# Side-chain substitutions in a nanobody designed against a FeoA-like protein

The target was a ferrous iron transporter FeoA-like domain-containing protein from Fusibacter, and the binder was a 121-residue nanobody. Both chains are numbered sequentially.

Target sequence: MALTNAVIGKHVVLNTINGSDKLKRKLRDMGLTDGVRFMPVLKTRNGPMVVEIRGTRLAISDQIAAMLDVTPASV

Starting nanobody: QVQLVESGGGLVQAGGSLRLSCTASGYTGKALYEAWYRQAPGKERELVAAINLADFIEYADSVKGRFTISRDNTKNTVSLQMDSLKPEDTAVYYCNALLEPPRTREIYEFWGQGTQVTVSS

The predicted pose of the binder on its target:
């Protein structure tokens, strides 16, 4: 599912980034690597989503969040 | 009390340049997200450029190659250099920030009051 549809406060695992190779490299550089476990923390009404990756909080736009295919993390 | 203060708007001829600045007064922590949005009359507000704490930068397709976002963390300032301006860039430009003060998990969203950019042909 797109990260935009993920449940705030629940961990997810990154499956795929749907974008150019340049975009994939940039997202991986900030910690969004294949198989990473992370959590959406906040979604603003008309703007960015905040995620927590390995204890660090980072914001990405809704457009970028829509390009991230994720699955709920297993317990 | 935190305020986002914008400057640098104005009237410019097509092909000209402007530099917008936004300073977060009253805040000494890190910004998770700093962005410029714009809104033209009769249109929805749209993202123009953004930068996050990890230096991930986004641009709207319509401004790529013409606009450059940058920040100076020592001054809590984010800037938007706008080159090769076109009449369709005419809008009110808004500064937006998500701030997470030190030693708290709370995230606060702030917007500036907006600065007018007008590009004449």
């Amino acid at each position: 599912m797109a990260l935009t549809n993920a449940v705030i406060g629940k961990h997810v695992v990154l499956n795929t980034i749907n974008g150019s190779d340049k975009l994939k490299r940039k997202l991986r550089d900030m910690g969004l690597t294949d198989g990473v476990r992370f959590m959406p923390v906040l979604k603003t009404r008309n703007g960015p989503m905040v995620v927590e990756i390995r204890g660090t909080r980072l914001a990405i736009s809704d457009q970028i969040a829509a390009m991230l295919d994720v699955t709920p993390a297993s317990v | 009390q935190v305020q986002l203060v914008e400057s640098g708007g104005g009237l410019v001829q097509a092909g000209g340049s402007l530099r917008l600045s936004c300073t977060a007064s009253g805040y000494t922590g890190k910004a998770l997200y700093e962005a410029w949005y714009r809104q033209a009359p009769g249109k929805e507000r749209e993202l123009v450029a953004a930068i996050n704490l990890a230096d991930f930068i986004e641009y709207a397709d319509s401004v790529k190659g013409r606009f450059t976002i940058s920040r100076d963390n020592t001054k809590n300032t984010v800037s938007l250099q706008m080159d090769s301006l076109k009449p369709e860039d005419t809008a009110v430009y808004y500064c937006n920030a998500l701030l997470e003060p030190p030693r708290t998990r709370e995230i606060y969203e702030f917007w500036g009051q907006g600065t007018q950019v007008t590009v004449s042909s």

The target site combined a largely hydrophobic helical patch (Leu23, Lys26, Leu27, Met30, Ile64), a strand surface (Val50, Glu52, Arg57 to Ile60) and the segment from Thr44 to Pro48. The nanobody initially met the helices through CDR2 and the strands through all three CDRs.

All structures and binding changes were computed, and none was measured. Each variant was built on and compared with the template, the best design up to that point.

## 1. Positions 32 and 54

With phenylalanine in place of Leu32 and isoleucine in place of Ala54, predicted binding weakened greatly. Ile54 added contact with target Met30, but Phe32 kept only target Arg57, losing Val50. The ring may have fitted the strand surface poorly, although the substitutions were not separated.

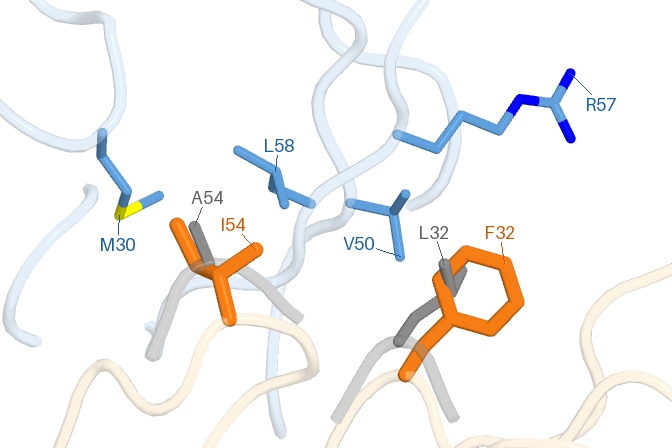
Phe32 and Ile54 near target Met30, Val50, Arg57 and Leu58, with old side chains gray, new ones orange and target residues blue. In every panel, a dashed line is a polar contact in that particular model; the discussion ignores those that don't recur across predictions.

## 2. Positions 33, 56 and 107

Under phenylalanine in place of Tyr33, lysine in place of Phe56 and serine in place of Ile107, computed affinity fell sharply. The complex could not be modelled reliably. Phe56 had covered the target's helical patch and Ile107 its Leu42 and Val50, so polar replacements plausibly sacrificed hydrophobic packing.

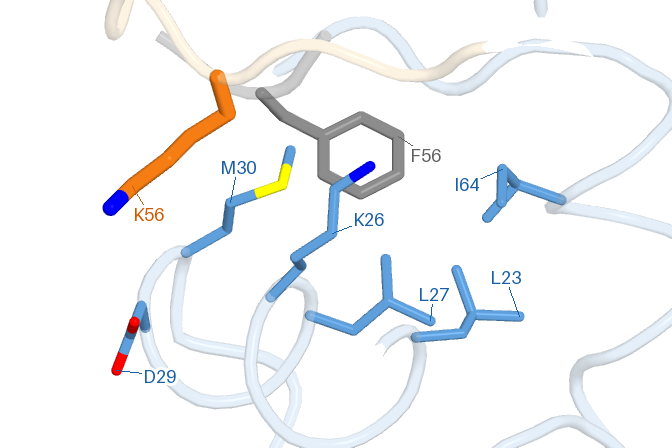
Lysine in place of Phe56, with target Leu23, Lys26, Leu27, Met30 and Ile64.

## 3. Positions 58 and 98

Glutamine was introduced in place of Glu58 and arginine in place of Leu98, and the predicted outcome was a steep decline. No dependable binding geometry emerged. Glu58 had hydrogen-bonded to target Ser61, while Leu98 had rested on target Thr44 and Pro48, where a long, charged side chain may be hard to bury.

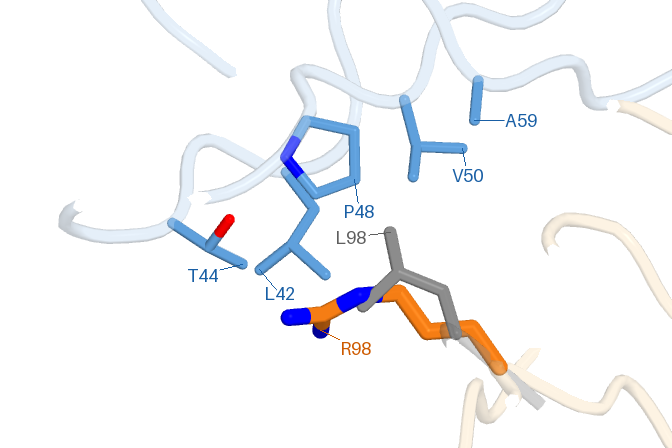
Arginine in place of Leu98, with target Thr44, Pro48 and Val50.

## 4. Positions 32, 107 and 109

Isoleucine in place of Leu32, valine in place of Ile107 and arginine in place of Glu109 shifted predicted binding favorably. Ile32 retained leucine's contacts, and Val107 lost target Val50. Whereas Glu109 had merely leaned on target Thr44, Arg109 hydrogen-bonded to the backbone of target Arg45 and Asn46, probably because arginine can donate to carbonyl oxygens. The binder's framework residues Tyr37 and Arg45 also gained bonds to target Asn46. This variant became the template.

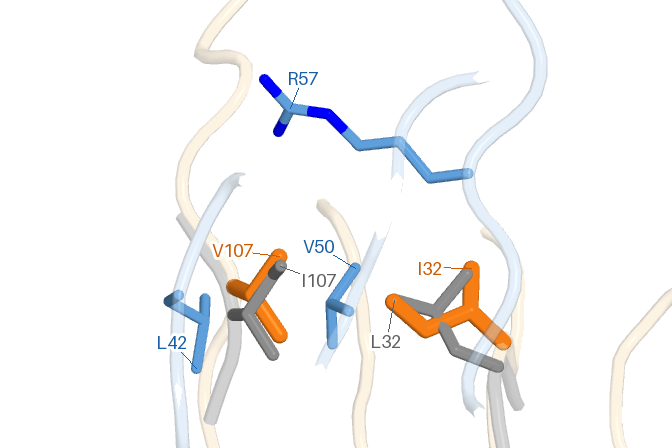
Ile32 and Val107 beside target Leu42, Val50 and Arg57.

## 5. Positions 32, 101 and 109

The variant with leucine in place of Ile32, aspartate in place of Pro101 and glutamate in place of Arg109 was expected to bind more weakly than the template. Position 101 made no lasting contact either way. Leu32 lacked contact with target Arg57, and the hydrogen bonds to the target's Arg45–Asn46 loop disappeared, including those from the framework.

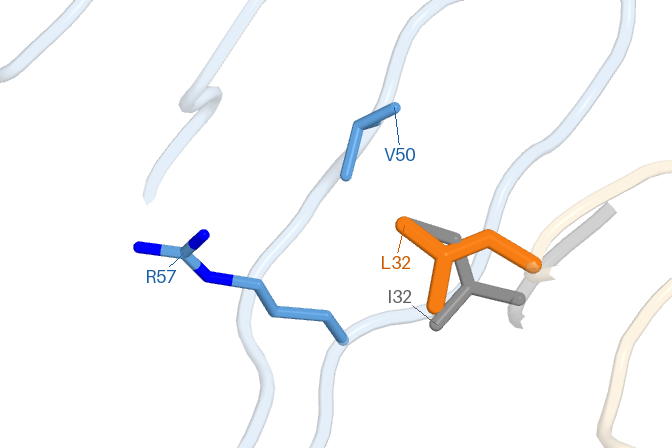
Leucine in place of Ile32, beside target Val50 and Arg57.

## 6. Positions 33 and 53

When phenylalanine was introduced in place of both Tyr33 and Leu53, modelled binding weakened markedly. Phe33 preserved tyrosine's contacts. Phe53 reached target Leu27 and Met30, but the binder shifted and its Asn52 lost a hydrogen bond to the backbone of target Ala59. The larger ring may have displaced CDR2.

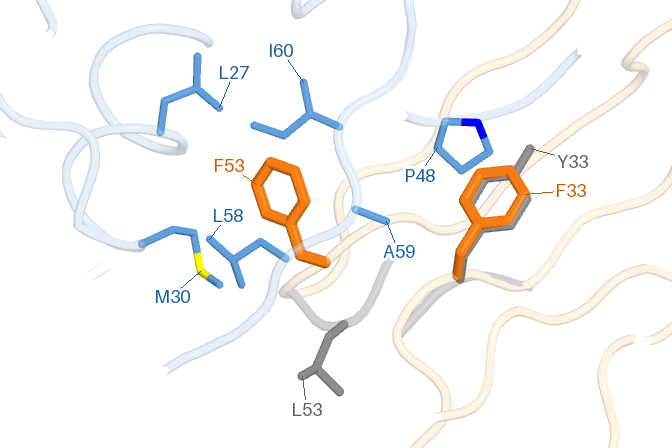
Phe53 and Phe33 with target Leu27, Met30, Pro48 and Ala59, the old binder superimposed on the new pose.

## 7. Positions 52 and 54

Under isoleucine in place of Asn52 and glutamate in place of Ala54, predicted affinity rose. Ile52 lay against target Ala59 without asparagine's hydrogen bond, and position 54 exchanged target Leu58 for Met30. Binder Leu53 gained packing and a backbone hydrogen bond with target Lys26, while binder Phe56 left target Leu27 and Met30. CDR2 apparently settled better against the helix. Both substitutions were carried forward.

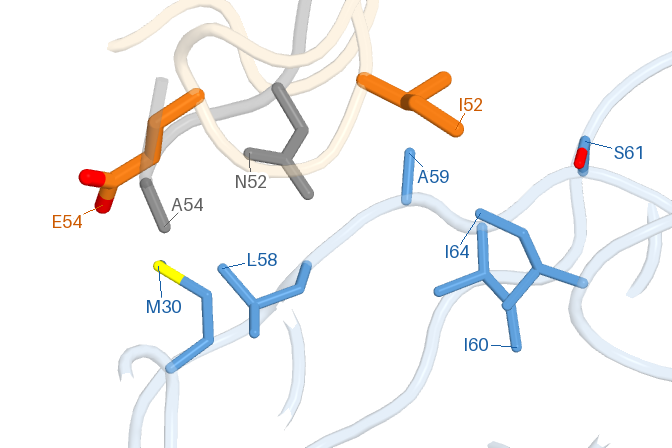
Ile52 and Glu54 near target Met30, Leu58 and Ala59.

## 8. Positions 100, 101 and 102

Leucine was placed at Glu100, serine at Pro101 and arginine at Pro102, and the computed outcome was an improvement. Leu100 still lay against target Arg57, although the salt bridge was gone. Positions 101 and 102 made no steady contact, so removing the prolines may have helped by letting CDR3 relax. Binder Val107 moved from target Leu42 to Val50, and binder Ile32 reached target Ala59. This became the new template.

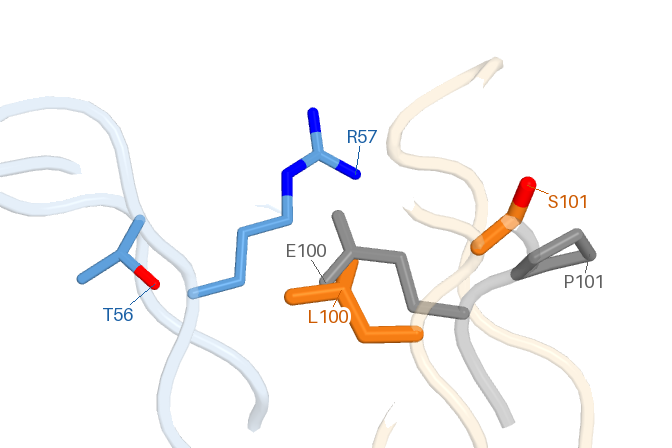
Leu100 and Ser101 near target Thr56 and Arg57.

## 9. Positions 32, 53 and 109

Leucine in place of Ile32, asparagine in place of Leu53 and glutamate in place of Arg109 shifted predicted binding strongly downward. Asn53 bonded to the backbone of target Ala59 but gave up target Lys26 and Leu27. Leu32 moved off target Ala59, and Glu109 lacked arginine's bonds to the target loop.

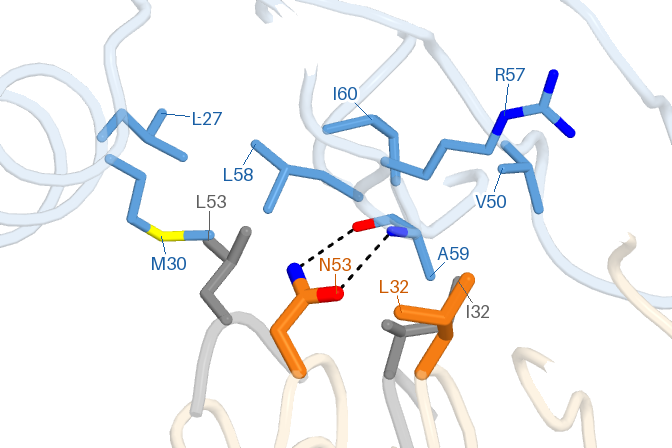
Asn53 and Leu32 with target Leu27, Met30, Val50, Arg57 and Ala59.

## 10. Positions 53 and 100

The variant with valine in place of both Leu53 and Leu100 was predicted to bind less well. Val100 still met target Arg57. Val53 kept only target Leu58, suggesting that it was too short to reach the helix, and binder Asp55 lost its salt bridge with target Lys26.

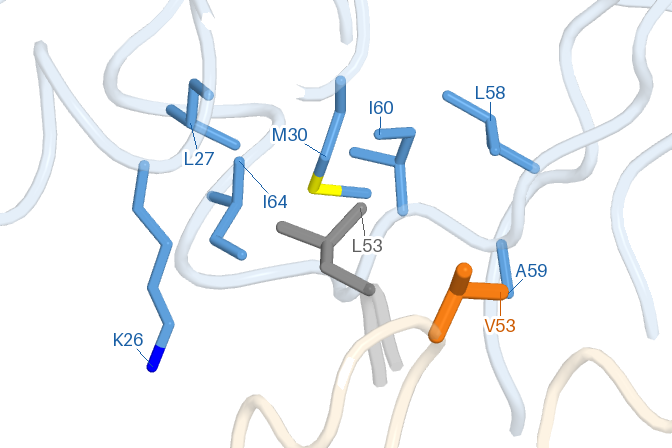
Valine in place of Leu53, with target Lys26, Leu27 and Leu58.

## 11. Positions 100 and 106

When tyrosine was introduced in place of both Leu100 and Glu106, modelled binding weakened. Tyr100 lay on target Arg57 as leucine had, and Tyr106 found no stable partner. Binder Phe56 exchanged target Ile64 for Lys22, but the contacts did not clearly explain the decline.

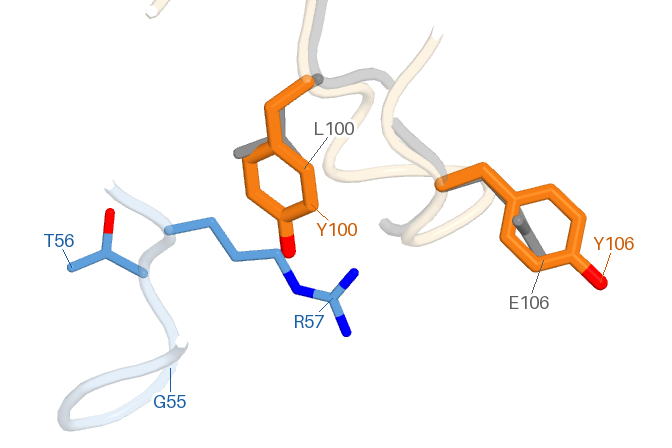
Tyr100 and Tyr106 near target Gly55, Thr56 and Arg57.

## 12. Positions 33, 54 and 105

Under histidine in place of Tyr33, aspartate in place of Glu54 and glycine in place of Arg105, computed affinity dropped steeply. All three new residues only grazed the target. Packing on target Pro48, Ala59 and Met30 was lost at positions 33 and 54, as were Arg105's salt bridge to target Glu52 and hydrogen bonds to target Gly55 and Arg57.

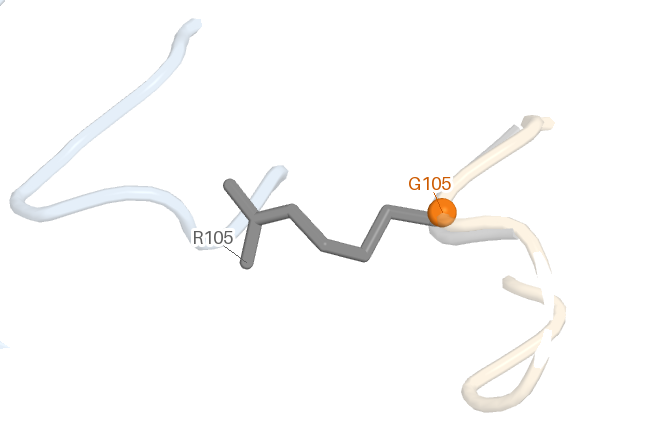
Glycine in place of Arg105, the old binder superimposed on the new pose, with no target residue near enough to draw.

## 13. Positions 32, 105 and 109

The binder received leucine in place of Ile32, glycine in place of Arg105 and glutamate in place of Arg109, and the predicted outcome was a large decline. Gly105 kept the backbone bond to target Arg57 but, lacking a side chain, could not pair with target Glu52. Leu32 left target Ala59, and Glu109 made no bonds to the target loop.

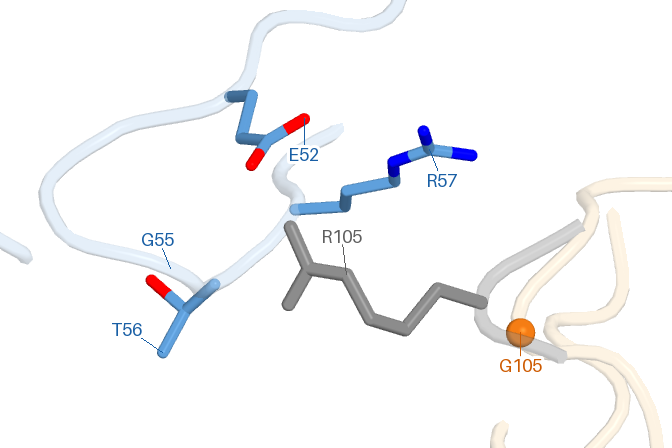
Glycine in place of Arg105, near target Glu52, Gly55 and Arg57.

## 14. Positions 54 and 109

Alanine in place of Glu54 and glutamate in place of Arg109 shifted computed binding very unfavorably. Ala54 did not reach target Met30. Glu109 fell back on target Thr44, and framework contacts with target Asn46 diminished. Because Ile32 was retained, reverting that position was not needed for a large predicted loss.

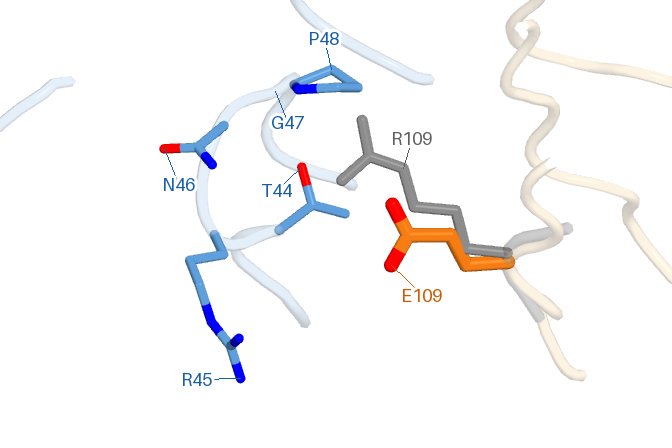
Glutamate in place of Arg109, beside target Thr44 to Pro48.

## 15. Positions 52, 100 and 107

The variant with threonine in place of Ile52, isoleucine in place of Leu100 and tryptophan in place of Val107 was expected to bind far more weakly. Thr52 touched target Ala59, and Ile100 kept target Arg57. Trp107 exchanged target Val50 for Leu42 and Arg57, while binder Leu98 lost target Thr44 and Pro48. The bulky indole may have lifted CDR3 away.

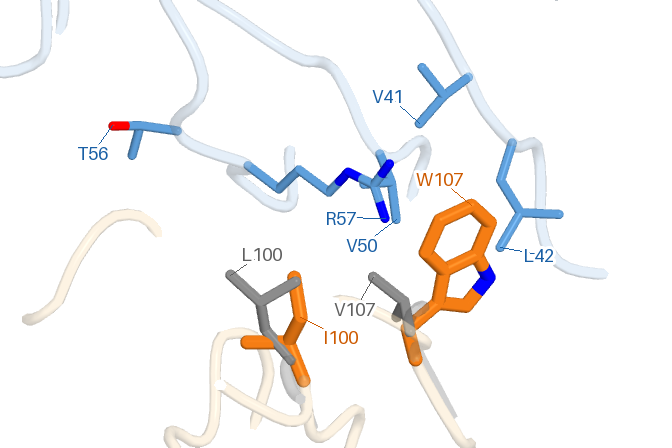
Trp107 and Ile100 with target Leu42, Val50 and Arg57.

## 16. Positions 52, 55 and 106

When tyrosine was introduced in place of both Ile52 and Asp55, with aspartate in place of Glu106, predicted binding was essentially unchanged. Tyr52 spread over target Pro48 and Ala59 to Ser61. Tyr55 covered target Lys26, Leu27 and Met30 and bonded to the Ala59 backbone, while Asp106 stayed peripheral. These gains apparently offset the loss of binder Asp55's and Leu53's interactions with target Lys26. The template was retained.

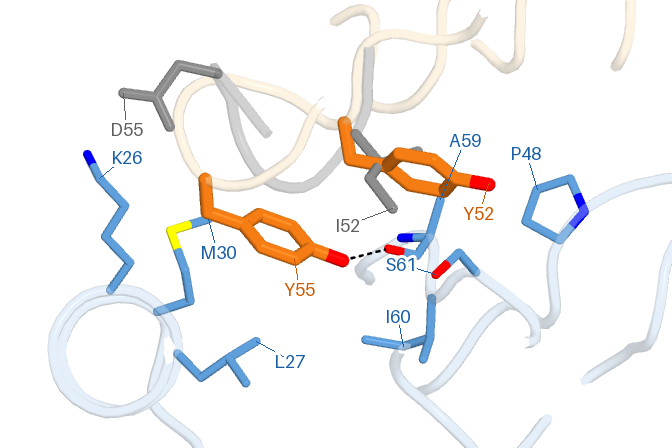
Tyr55 and Tyr52 with target Lys26, Met30, Pro48 and Ala59, the old binder superimposed on the new pose.

## 17. Positions 32 and 109

Under leucine in place of Ile32 and glutamate in place of Arg109, modelled affinity fell substantially. Leu32 moved from target Ala59 to Arg57, and Glu109 again lacked the bonds to target Arg45 and Asn46. This pair alone produced a large predicted loss, so variants 9 and 13 could not establish the cost of their third substitutions.

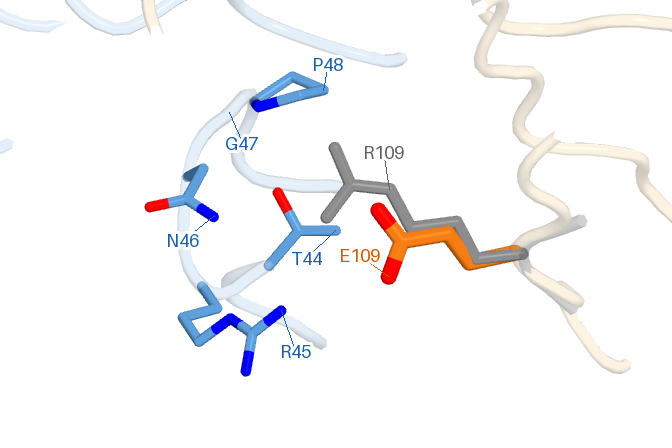
Glutamate in place of Arg109, near target Thr44, Arg45 and Asn46.

## 18. Positions 53 and 55

Isoleucine was introduced in place of Leu53 and asparagine in place of Asp55, and the predicted outcome was a decline. Ile53 touched target Met30 instead of Lys26, Leu27 and Leu58. Neutral Asn55 offered target Lys26 a backbone hydrogen bond but no salt bridge. Either the altered branching or the lost charge could have been responsible.

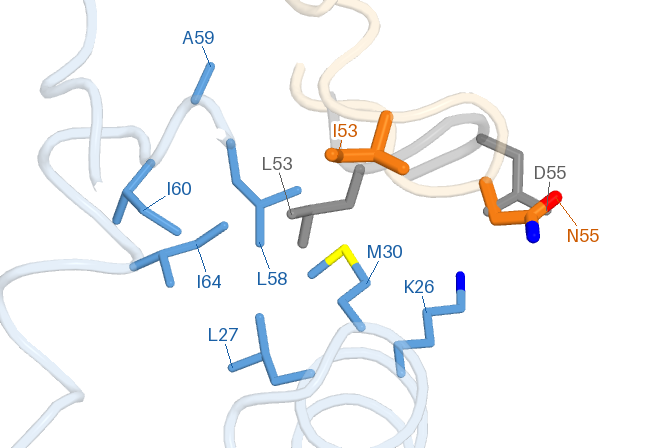
Ile53 and Asn55 with target Lys26, Leu27, Met30 and Leu58.

## 19. Positions 53, 56 and 109

Lysine in place of Leu53, asparagine in place of Phe56 and threonine in place of Arg109 shifted predicted binding sharply downward. The binder changed position. Lys53 kept only target Leu58, Asn56 traded target Leu23 and Ile64 for Met30, and Thr109 and the framework made no bonds to target Asn46. Both ends of the interface appeared to loosen.

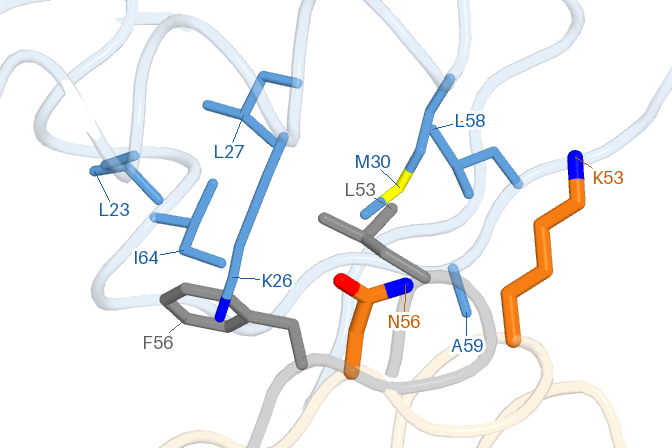
Lys53 and Asn56 with target Leu23, Lys26, Met30, Leu58 and Ile64.

## What the predictions favor at this site

The best design was variant 8, which accumulated the substitutions of variants 4, 7 and 8. It had a confidently modelled interface and was predicted to bind far better than the starting nanobody.

Final sequence: QVQLVESGGGLVQAGGSLRLSCTASGYTGKAIYEAWYRQAPGKERELVAAIILEDFIEYADSVKGRFTISRDNTKNTVSLQMDSLKPEDTAVYYCNALLLSRRTREVYRFWGQGTQVTVSS

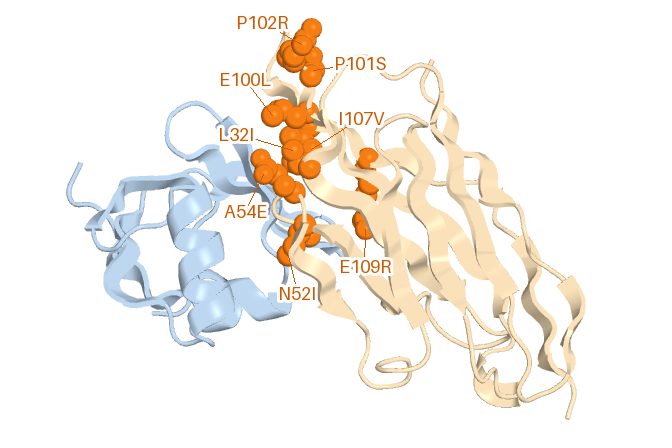
The final complex, with the target pale blue, the binder pale orange and side chains that differ from the start as orange spheres.

Because substitutions always came in groups, preferences at individual positions remained inferences. At the target's Arg45–Asn46 loop, the predictions favored a long hydrogen-bond donor, binder Arg109, supported by framework Tyr37 and Arg45. At the target's helices, they favored hydrophobic binder Leu53 and Phe56, with binder Glu54 on Met30 and binder Asp55 paired with Lys26, although tyrosines at 52 and 55 gave a comparable alternative.

Across the strands, they favored binder Tyr33 and moderately sized aliphatic side chains at 32, 98, 100 and 107, flanked by binder Arg105 on target Glu52 and binder Glu58 on target Ser61. A salt bridge to target Arg57 appeared dispensable. The changes to avoid were those that recurred or stood out in variants with weaker predicted binding: replacing Arg109, Arg105 or Leu53, putting polar residues at 56 or 98, and placing bulky rings at 32, 100 or 107.